# Swap by swap: a nanobody against a Pseudoalteromonas STAS/SEC14 protein

The target is a STAS/SEC14 domain-containing protein from Pseudoalteromonas.

Target sequence: MCIQSQFLPHGKYSLQIQNGIILIKARGAWNLEGKMSLMDELFSSIKLTNQKYFSMLVDVSEFELGTPDFQALGVIEKTKLIELGLRKTAYVNSVKRNSHIQQIASMQPHSSKYQWRIFNSYYAAQRWLADESLNNLFKLS

Starting nanobody, numbered sequentially along the chain: QVQLVESGGGLVQAGGSLRLSCAASGSILSKKHVGWYRQAPGKQRELVAAISKGDYTLYADSVKGRFTLSRDNAKNTVYLQMNSLKPEDTAVYYCNVISSGNYWGQGTQVTVSS

Backbone model:
């Protein structure tokens, strides 16, 4: 008999912080527990950076979809991140599959302080995040 | 086999306040992510507030600034303080441990009269 794990997070991730950019690679199918667990690590990591503004790069190439309640939390979570200083998110999808992109888009709030875009490579994403004309938006508050 | 019991609902005038409680047996809430949900007649159940096991809180835009989620680990209870209540807050409110398994209690009715 396998161990029952009714509270086990679904969804795998790695999280790194480099020069004010939070890099996440998300893999597999996700539930709300997994999203809340990533959120705990993400918010703790933001505190450790001691930075007023930050950007995210999220590799979703291996992301398979989240449950409906994962999706509903996504908007709420992103709004909170913007309040904490998130200004840009670059999503990287380096595979031909696009079925998950609609769910990712559904989780993005509208805000004049926040931009998000989808890229097919890390290089393009990193260039956009480093663009100085867009980076001046980080100084508006 | 987590037992979650919601309480604290009732009838209140618009602008009033209520405090909902989510008490657990069979599980330690301080080690869990907990969500408050509501379901109005004819609507889908929606997440209105969540508290992570790391004590970070999230709120739906419709309740932000009016509702406050807190945790009392000594009582193994999560509270939802609801202030400045509006008729559109009328719903049955449920708490749940956020996990792959979903167990819903009876909920507690909140009715806000205009």
């Amino acid at each position: 008999m396998c161990i029952q794990s009714q509270f086990l997070p679904h969804g795998k991730y790695s999280l790194q912080i480099q020069n004010g950019i939070i890099l996440i690679k998300a893999r597999g199918a996700w539930n709300l527990e997994g999203k809340m667990s990533l959120m705990d690590e993400l918010f703790s990591s933001i505190k450790l950076t001691n930075q007023k503004y930050f950007s995210m790069l999220v590799d979703v190439s291996e992301f398979e979809l989240g449950t409906p309640d994962f999706q509903a939390l996504g908007v709420i979570e992103k709004t909170k991140l913007i309040e904490l200083g998130l200004r840009k998110t670059a999503y990287v999808n380096s595979v031909k599959r696009n079925s998950h992109i609609q769910q990712i888009a559904s989780m993005q709030p509208h805000s004049s302080k926040y931009q998000w875009r989808i890229f097919n490579s890390y290089y393009a994403a990193q260039r956009w995040l480093a663009d100085e004309s867009l980076n001046n938006l980080f100084k508006l508050s | 086999q987590v037992q979650l019991v919601e309480s604290g609902g009732g009838l209140v005038q618009a602008g009033g306040s209520l405090r909902l409680s989510c008490a657990a047996s069979g599980s330690i809430l301080s080690k869990k992510h907990v969500g408050w949900y509501r379901q109005a007649p004819g609507k889908q159940r929606e997440l209105v507030a969540a508290i992570s096991k790391g004590d970070y809180t999230l709120y739906a835009d419709s309740v932000k600034g009016r509702f406050t989620l807190s945790r009392d680990n000594a009582k193994n209870t999560v509270y939802l303080q609801m202030n400045s209540l509006k008729p559109e807050d009328t719903a049955v409110y449920y708490c749940n441990v956020i996990s792959s398994g979903n167990y819903w209690g009876q909920g507690t009715q909140v009715t806000v009269s205009s």

All structures and outcomes here are model predictions, and experiments might show something different.

## 1. Y56L

Y56L, in CDR2, is predicted to be neutral. Tyr56 lies against the target's Phe43 and Lys47 and hydrogen-bonds to its Ser44. Leucine keeps Phe43 but otherwise turns to target Met39 and Lys80. The binder's Thr57 gains a backbone hydrogen bond to Lys80, while its Leu58 loses some packing. These changes may cancel out, and the starting design remains the template, the best design so far.

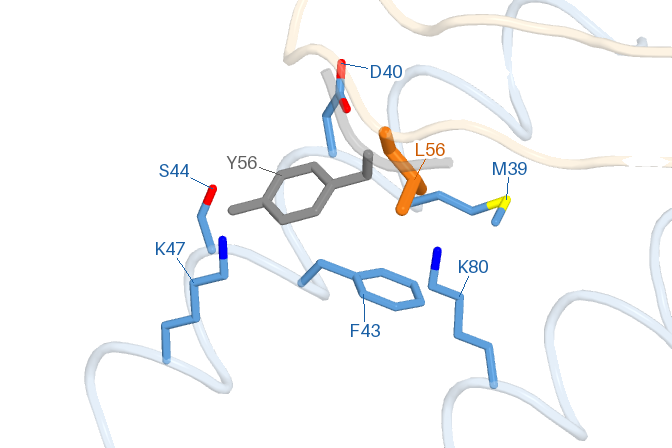
Y56L near target Met39, Phe43, Ser44, Lys47 and Lys80, with the old side chain gray, the new one orange and target residues blue. Dashes in these pictures mark polar contacts in a single prediction; the text counts only contacts that most of the models share.

## 2. H33L

With H33L in CDR1, the mutant ranks far worse. His33 rests on target Glu33 and Met36 and hydrogen-bonds to Ser37. Leucine has neither the flat ring nor the polar nitrogens, which may matter on this partly polar helix. The model cannot place the mutant reliably, so its contacts are unknown.

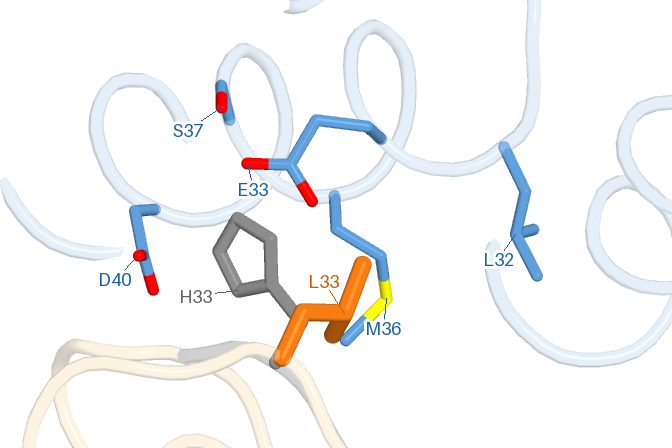
H33L laid onto the earlier pose, beside target Glu33, Met36 and Ser37.

## 3. I51E and L58V

The CDR2 pair I51E and L58V brings a large predicted loss, and no dependable pose emerges. In the template, Ile51 only grazes target Met36, whereas Leu58 nestles among the target's Met39, Phe43, Leu73, Ile76, Glu77 and Lys80. Valine may be too short for that patch, and a charge at 51 may unsettle the loop. This mutant cannot separate the two effects.

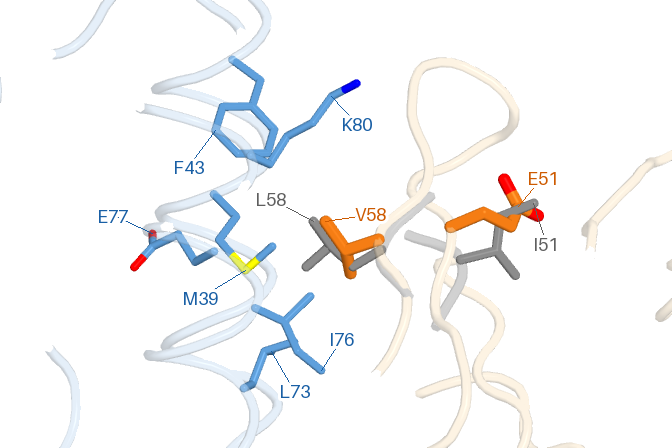
L58V and I51E, with target Met39, Phe43, Leu73, Ile76, Glu77 and Lys80.

## 4. Y59F

Y59F leaves the modelled interaction about as strong as before. Either ring at this CDR2 position just brushes target Ile76, so the hydroxyl seems to contribute little. The binder's Ser99 slips off target Phe7 at no evident cost. The template is unchanged.

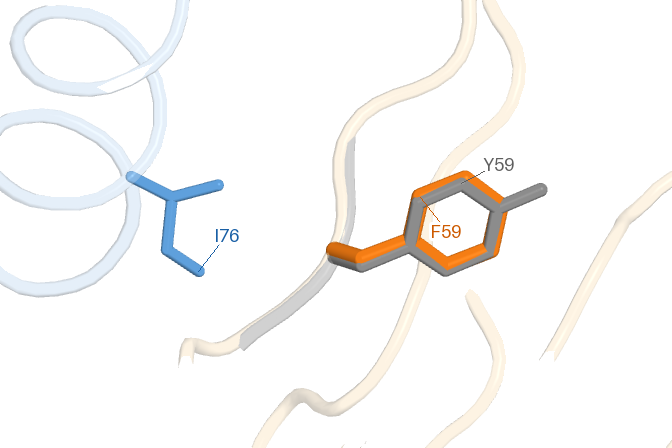
Y59F beside target Ile76.

## 5. A50V

A50V, in CDR2, is predicted to be beneficial. Alanine and valine both sit against target Met36, but valine's extra methyl groups probably fill the space beside that flexible, nonpolar side chain more fully. This mutant becomes the template.

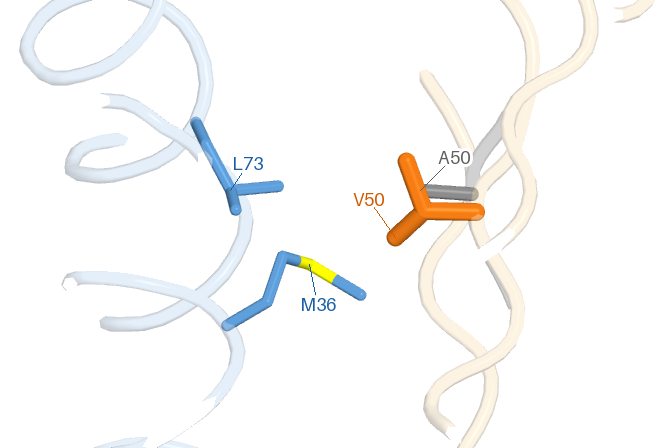
A50V with target Met36 and Leu73.

## 6. S52G and L58F

Combining S52G and L58F in CDR2 makes the nanobody much less likely to bind, by the model, and its placement becomes uncertain. Glycine removes the hydroxyl through which Ser52 hydrogen-bonds to target Asp40. Phenylalanine puts a broad ring where leucine fits between the target's helices. Either a missing bond or crowding could be responsible.

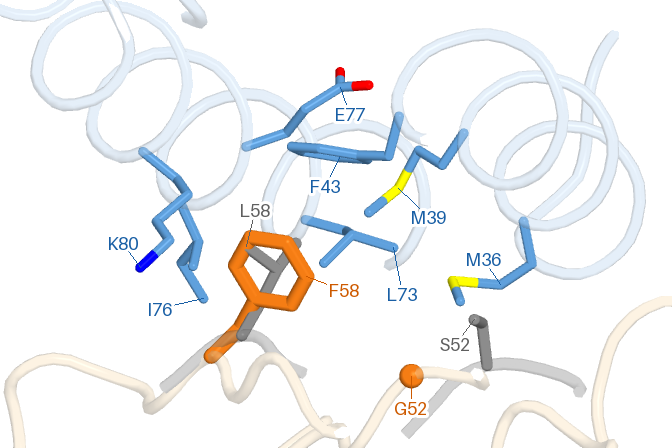
L58F and S52G, with target Met36, Met39, Phe43, Leu73 and Ile76.

## 7. V50A and Y56F

The mutant carrying V50A and Y56F ranks worse. Back at alanine, position 50 hardly reaches target Met36. Phe56 cannot make tyrosine's hydrogen bond to target Ser44 and shifts toward Met39 and Lys80, while the binder's Leu58 loses target Phe43. Undoing the helpful valine could account for the drop, particularly as Leu56 gave up the same bond without penalty, but neither swap is isolated here.

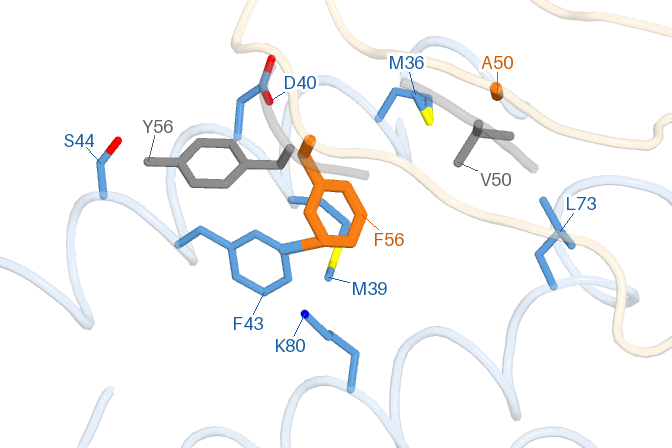
Y56F and V50A, with target Met36, Met39, Phe43, Ser44 and Lys80.

## 8. I98L

For I98L in CDR3, the model predicts no real change. Leucine retains isoleucine's nonpolar contacts with target Leu32 and Met36 but lets go of Glu33. Framework Tyr37 gains a hydrogen bond to target Asp69, possibly offsetting this and the binder's Leu58 leaving target Phe43. The template keeps isoleucine.

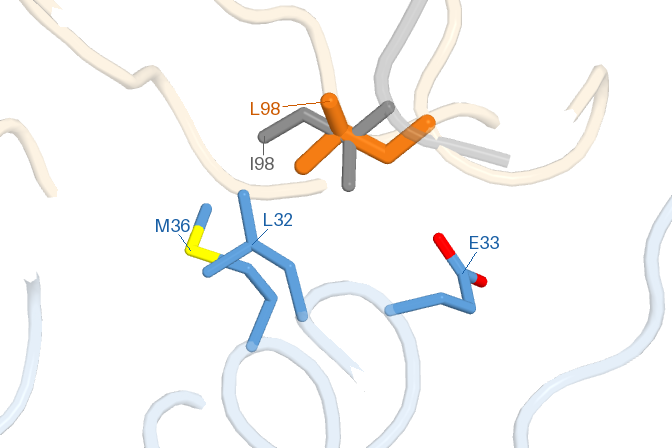
I98L against target Leu32, Glu33 and Met36.

## 9. H33F

The modelled interaction gets much weaker with H33F. Histidine touches target Met36 and hydrogen-bonds to Ser37, while the phenylalanine mutant finds no trustworthy pose. A ring alone is evidently not enough. Together with the leucine result, this suggests that the site dislikes bulky, purely hydrophobic side chains.

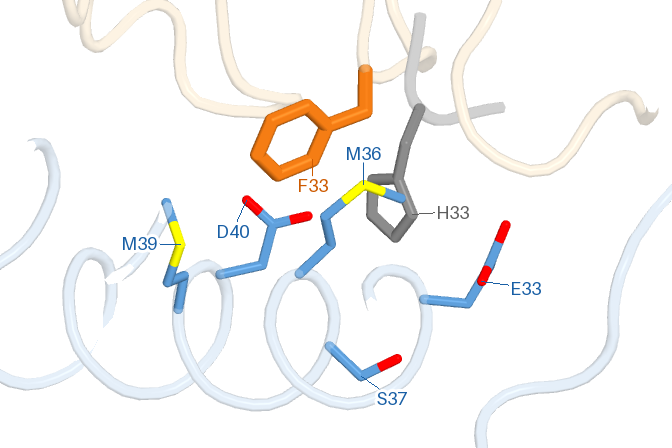
H33F near target Glu33, Met36, Ser37 and Asp40.

## 10. I51G

I51G is predicted to be deleterious. Ile51 has little direct contact to lose, yet the rest of CDR2 rearranges. Ser52 and the Gly54 backbone lose their hydrogen bonds to target Asp40, and Leu58 leaves target Leu73. New links from the binder's Asp55 to target Lys47 and from its Tyr56 to Asp40 apparently fall short of compensating. Isoleucine probably braces the loop, which glycine cannot do.

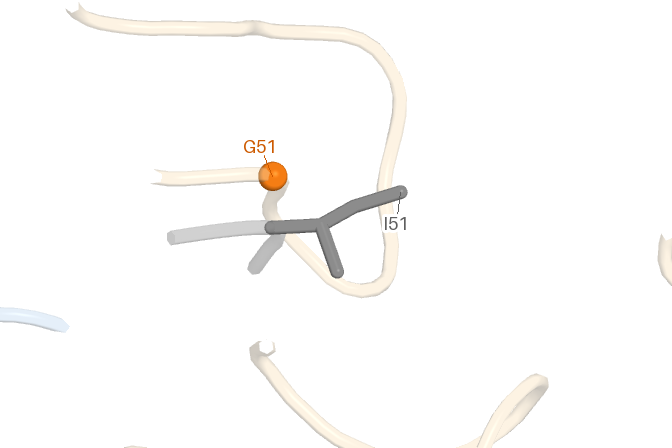
I51G, with no target residue close enough to be drawn.

## 11. G101E

A predicted gain follows G101E in CDR3. Neither glycine nor glutamate holds a steady contact with the target, and the only addition is distant, with the binder's Tyr56 settling against target Ser44. The contacts do not really explain the improvement. Glu101 is carried into the template.

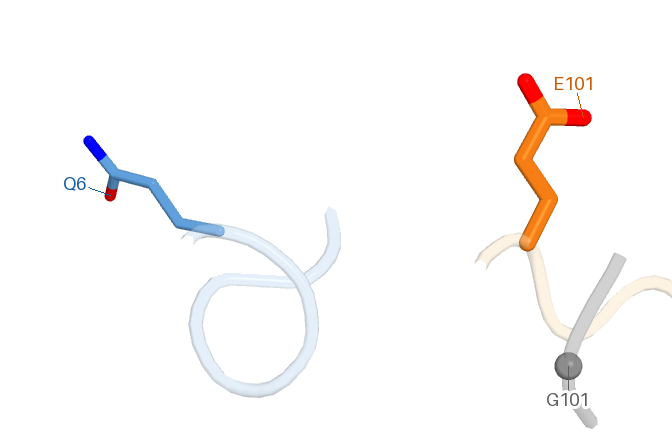
G101E near target Gln6.

## 12. L58V

On its own, L58V ranks far worse. Valine still touches target Met39, Phe43, Ile76 and Lys80, but no longer reaches Leu73 or Glu77. The binder's His33 also loses its hydrogen bond to target Ser37. Leucine's length seems necessary to span this patch, and shortening it may have been enough to spoil the earlier pairing with I51E.

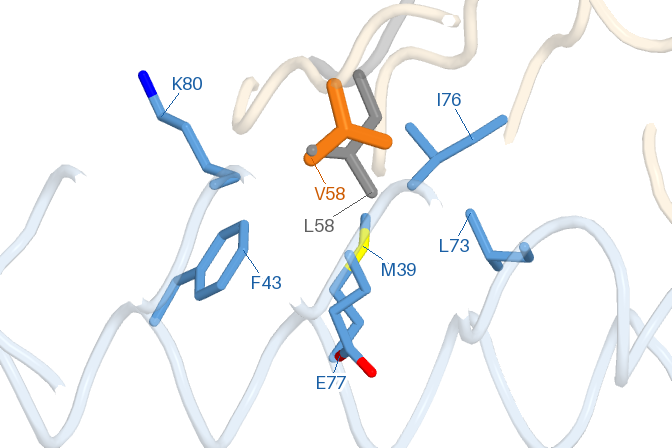
L58V among target Met39, Phe43, Leu73, Ile76, Glu77 and Lys80.

## 13. G54K

G54K, in CDR2, makes the nanobody more likely to bind, by the model. Glycine offers target Asp40 only a backbone hydrogen bond. Lysine lays its side chain against Asp40 and hydrogen-bonds to target Ser44, which the binder's Tyr56 now bonds through both side chain and backbone. A long, positive residue plausibly suits this acidic, polar stretch. The mutant becomes the template, even though its His33 loses the bond to target Ser37.

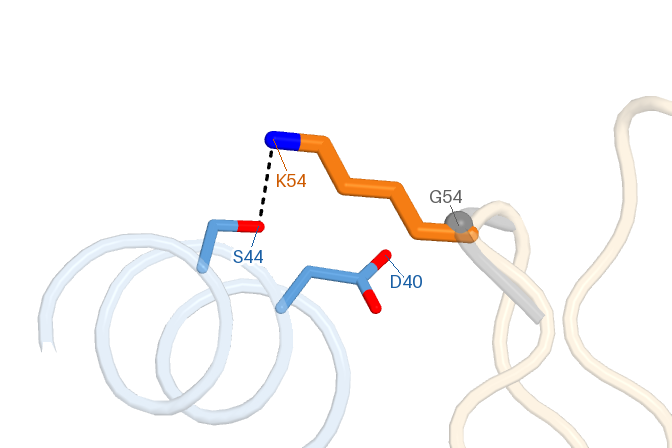
G54K beside target Asp40 and Ser44.

## 14. H33P

H33P gives a predicted loss. Proline touches target Met36 as histidine does, and the binder's Lys54 gains a salt bridge to target Glu41, so the contacts offer no clear cause. Proline may constrain CDR1 or fill the site less well. Its compactness might explain why it costs less than leucine or phenylalanine did on earlier templates.

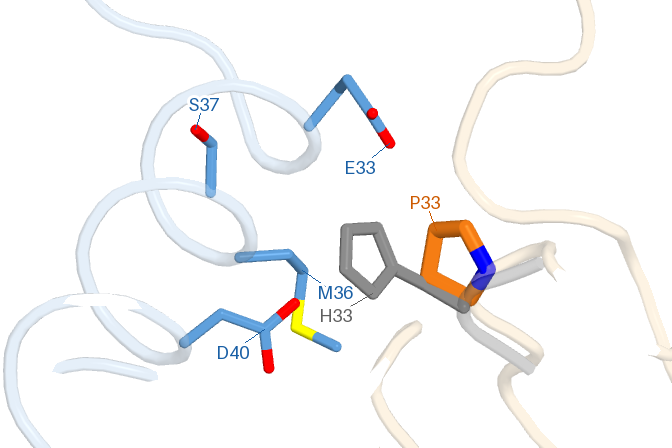
H33P near target Glu33, Met36, Ser37 and Asp40.

## 15. I51L

The I51L mutant ranks level with the template and is not carried forward. Like isoleucine, leucine only skims target Met36, and the binder's Ser100 picks up a contact with target Leu8. Set beside the glycine result, this suggests that position 51 needs hydrophobic bulk to support CDR2, with some freedom of shape.

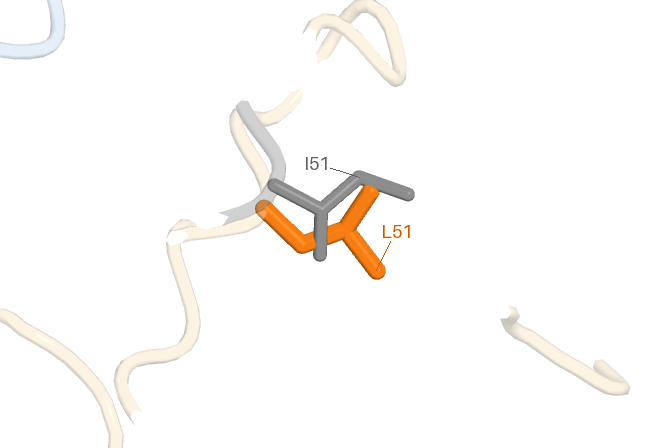
I51L, with no target residue within drawing range.

## 16. K32F and S100R

With K32F in CDR1 and S100R in CDR3, the modelled interaction gets stronger. Position 32 has no lasting target contact before or after, and Arg100 gives up serine's contact with target Phe7. The binder's His33, however, again rests on target Glu33 and hydrogen-bonds to Ser37, through both that residue's side chain and its backbone. Meanwhile Val50 loses target Leu73, and Lys54 its bond to target Ser44. The benefit may come indirectly from better-seated loops, though neither swap can be credited alone. Both enter the template.

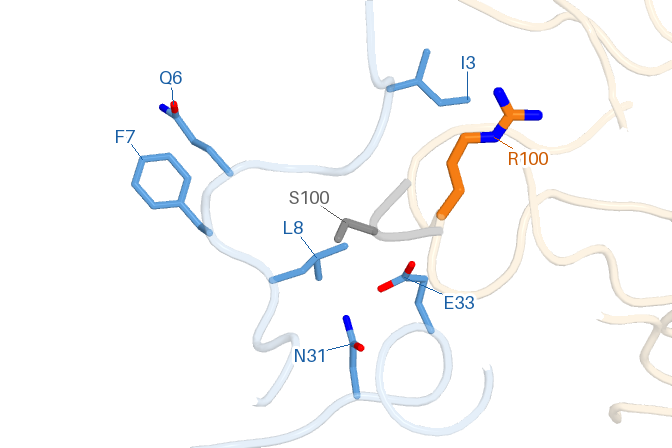
S100R with target Gln6, Phe7, Leu8, Asn31 and Glu33.

## 17. S52M and I98R

S52M in CDR2 together with I98R in CDR3 is predicted to be strongly deleterious. Methionine trades serine's hydrogen bond to target Asp40 for packing on Met39 and Phe43. Arginine stays on target Leu32 and Met36 and forms a salt bridge with Glu33. The nanobody shifts, and although its Lys53 gains a salt bridge to Asp40, its His33 loses target Glu33 and Ser37. One or both longer side chains probably push the binder out of register.

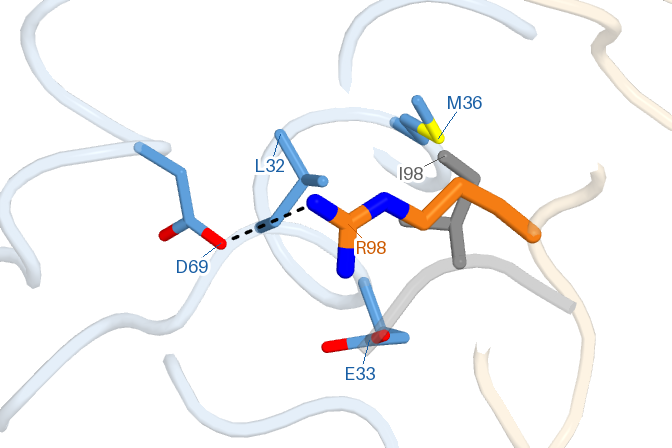
I98R with target Leu32, Glu33, Met36 and Asp69.

## 18. I98L

On the current template, I98L produces a large predicted loss. Leucine again keeps target Leu32 and Met36 and drops Glu33, but now the pose moves and the binder's Ser99 loses its hydrogen bond to the Glu33 backbone. The same swap was neutral earlier, so the changes adopted since may have made CDR3 more dependent on isoleucine's branched shape.

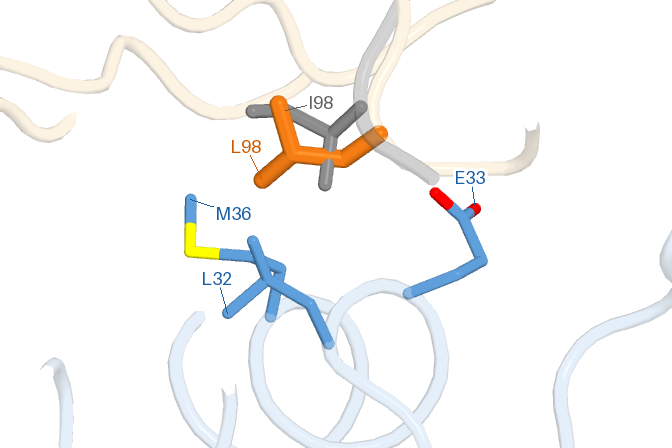
I98L beside target Leu32, Glu33 and Met36.

## What the predictions favor

The best design is mutant 16, carrying K32F, A50V, G54K, S100R and G101E. It ranks far better than the start, and the model is confident in its interface.

Final sequence: QVQLVESGGGLVQAGGSLRLSCAASGSILSKFHVGWYRQAPGKQRELVAVISKKDYTLYADSVKGRFTLSRDNAKNTVYLQMNSLKPEDTAVYYCNVISRENYWGQGTQVTVSS

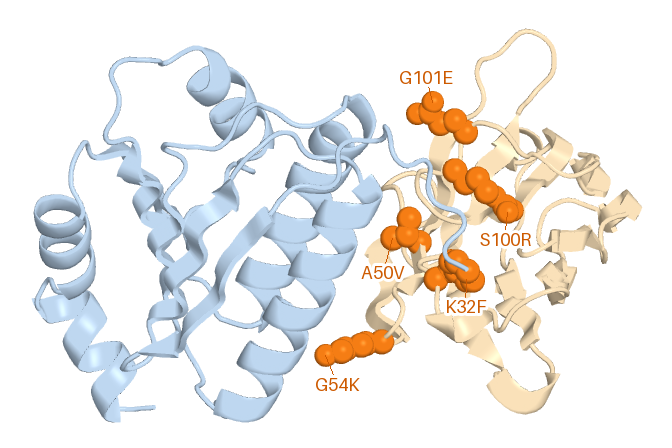
The final complex, with the target pale blue, the binder pale orange and side chains that differ from the start as orange spheres.

The predictions favor closely fitting aliphatic side chains on the target's nonpolar helical surface. Binder Leu58 spans the patch around target Met39, Leu73 and Ile76, Val50 covers Met36, and Ile98 meets Leu32, Glu33 and Met36. Behind them, position 51 appears to need isoleucine or leucine as support.

The polar edge favors hydrogen-bonding partners. Binder His33 engages target Ser37, while Ser52 and the backbones of Lys53 and Lys54 converge on target Asp40. Tyr56 covers target Phe43 and bonds to Ser44, although leucine was tolerated there early on. Ser99 holds the backbone of target Glu33, and framework Lys64 pairs with target Glu83. Phe32, Arg100 and Glu101 accompany predicted gains without steady contacts of their own.

The model argues against hydrophobic or proline replacements for His33, shortening Leu58, glycine at 51 and, in the final context, leucine at 98. Replacing Ser52 also looks risky, though it was only tried alongside other swaps. New salt bridges appear in several poorer mutants, so they seem no substitute for a well-seated interface.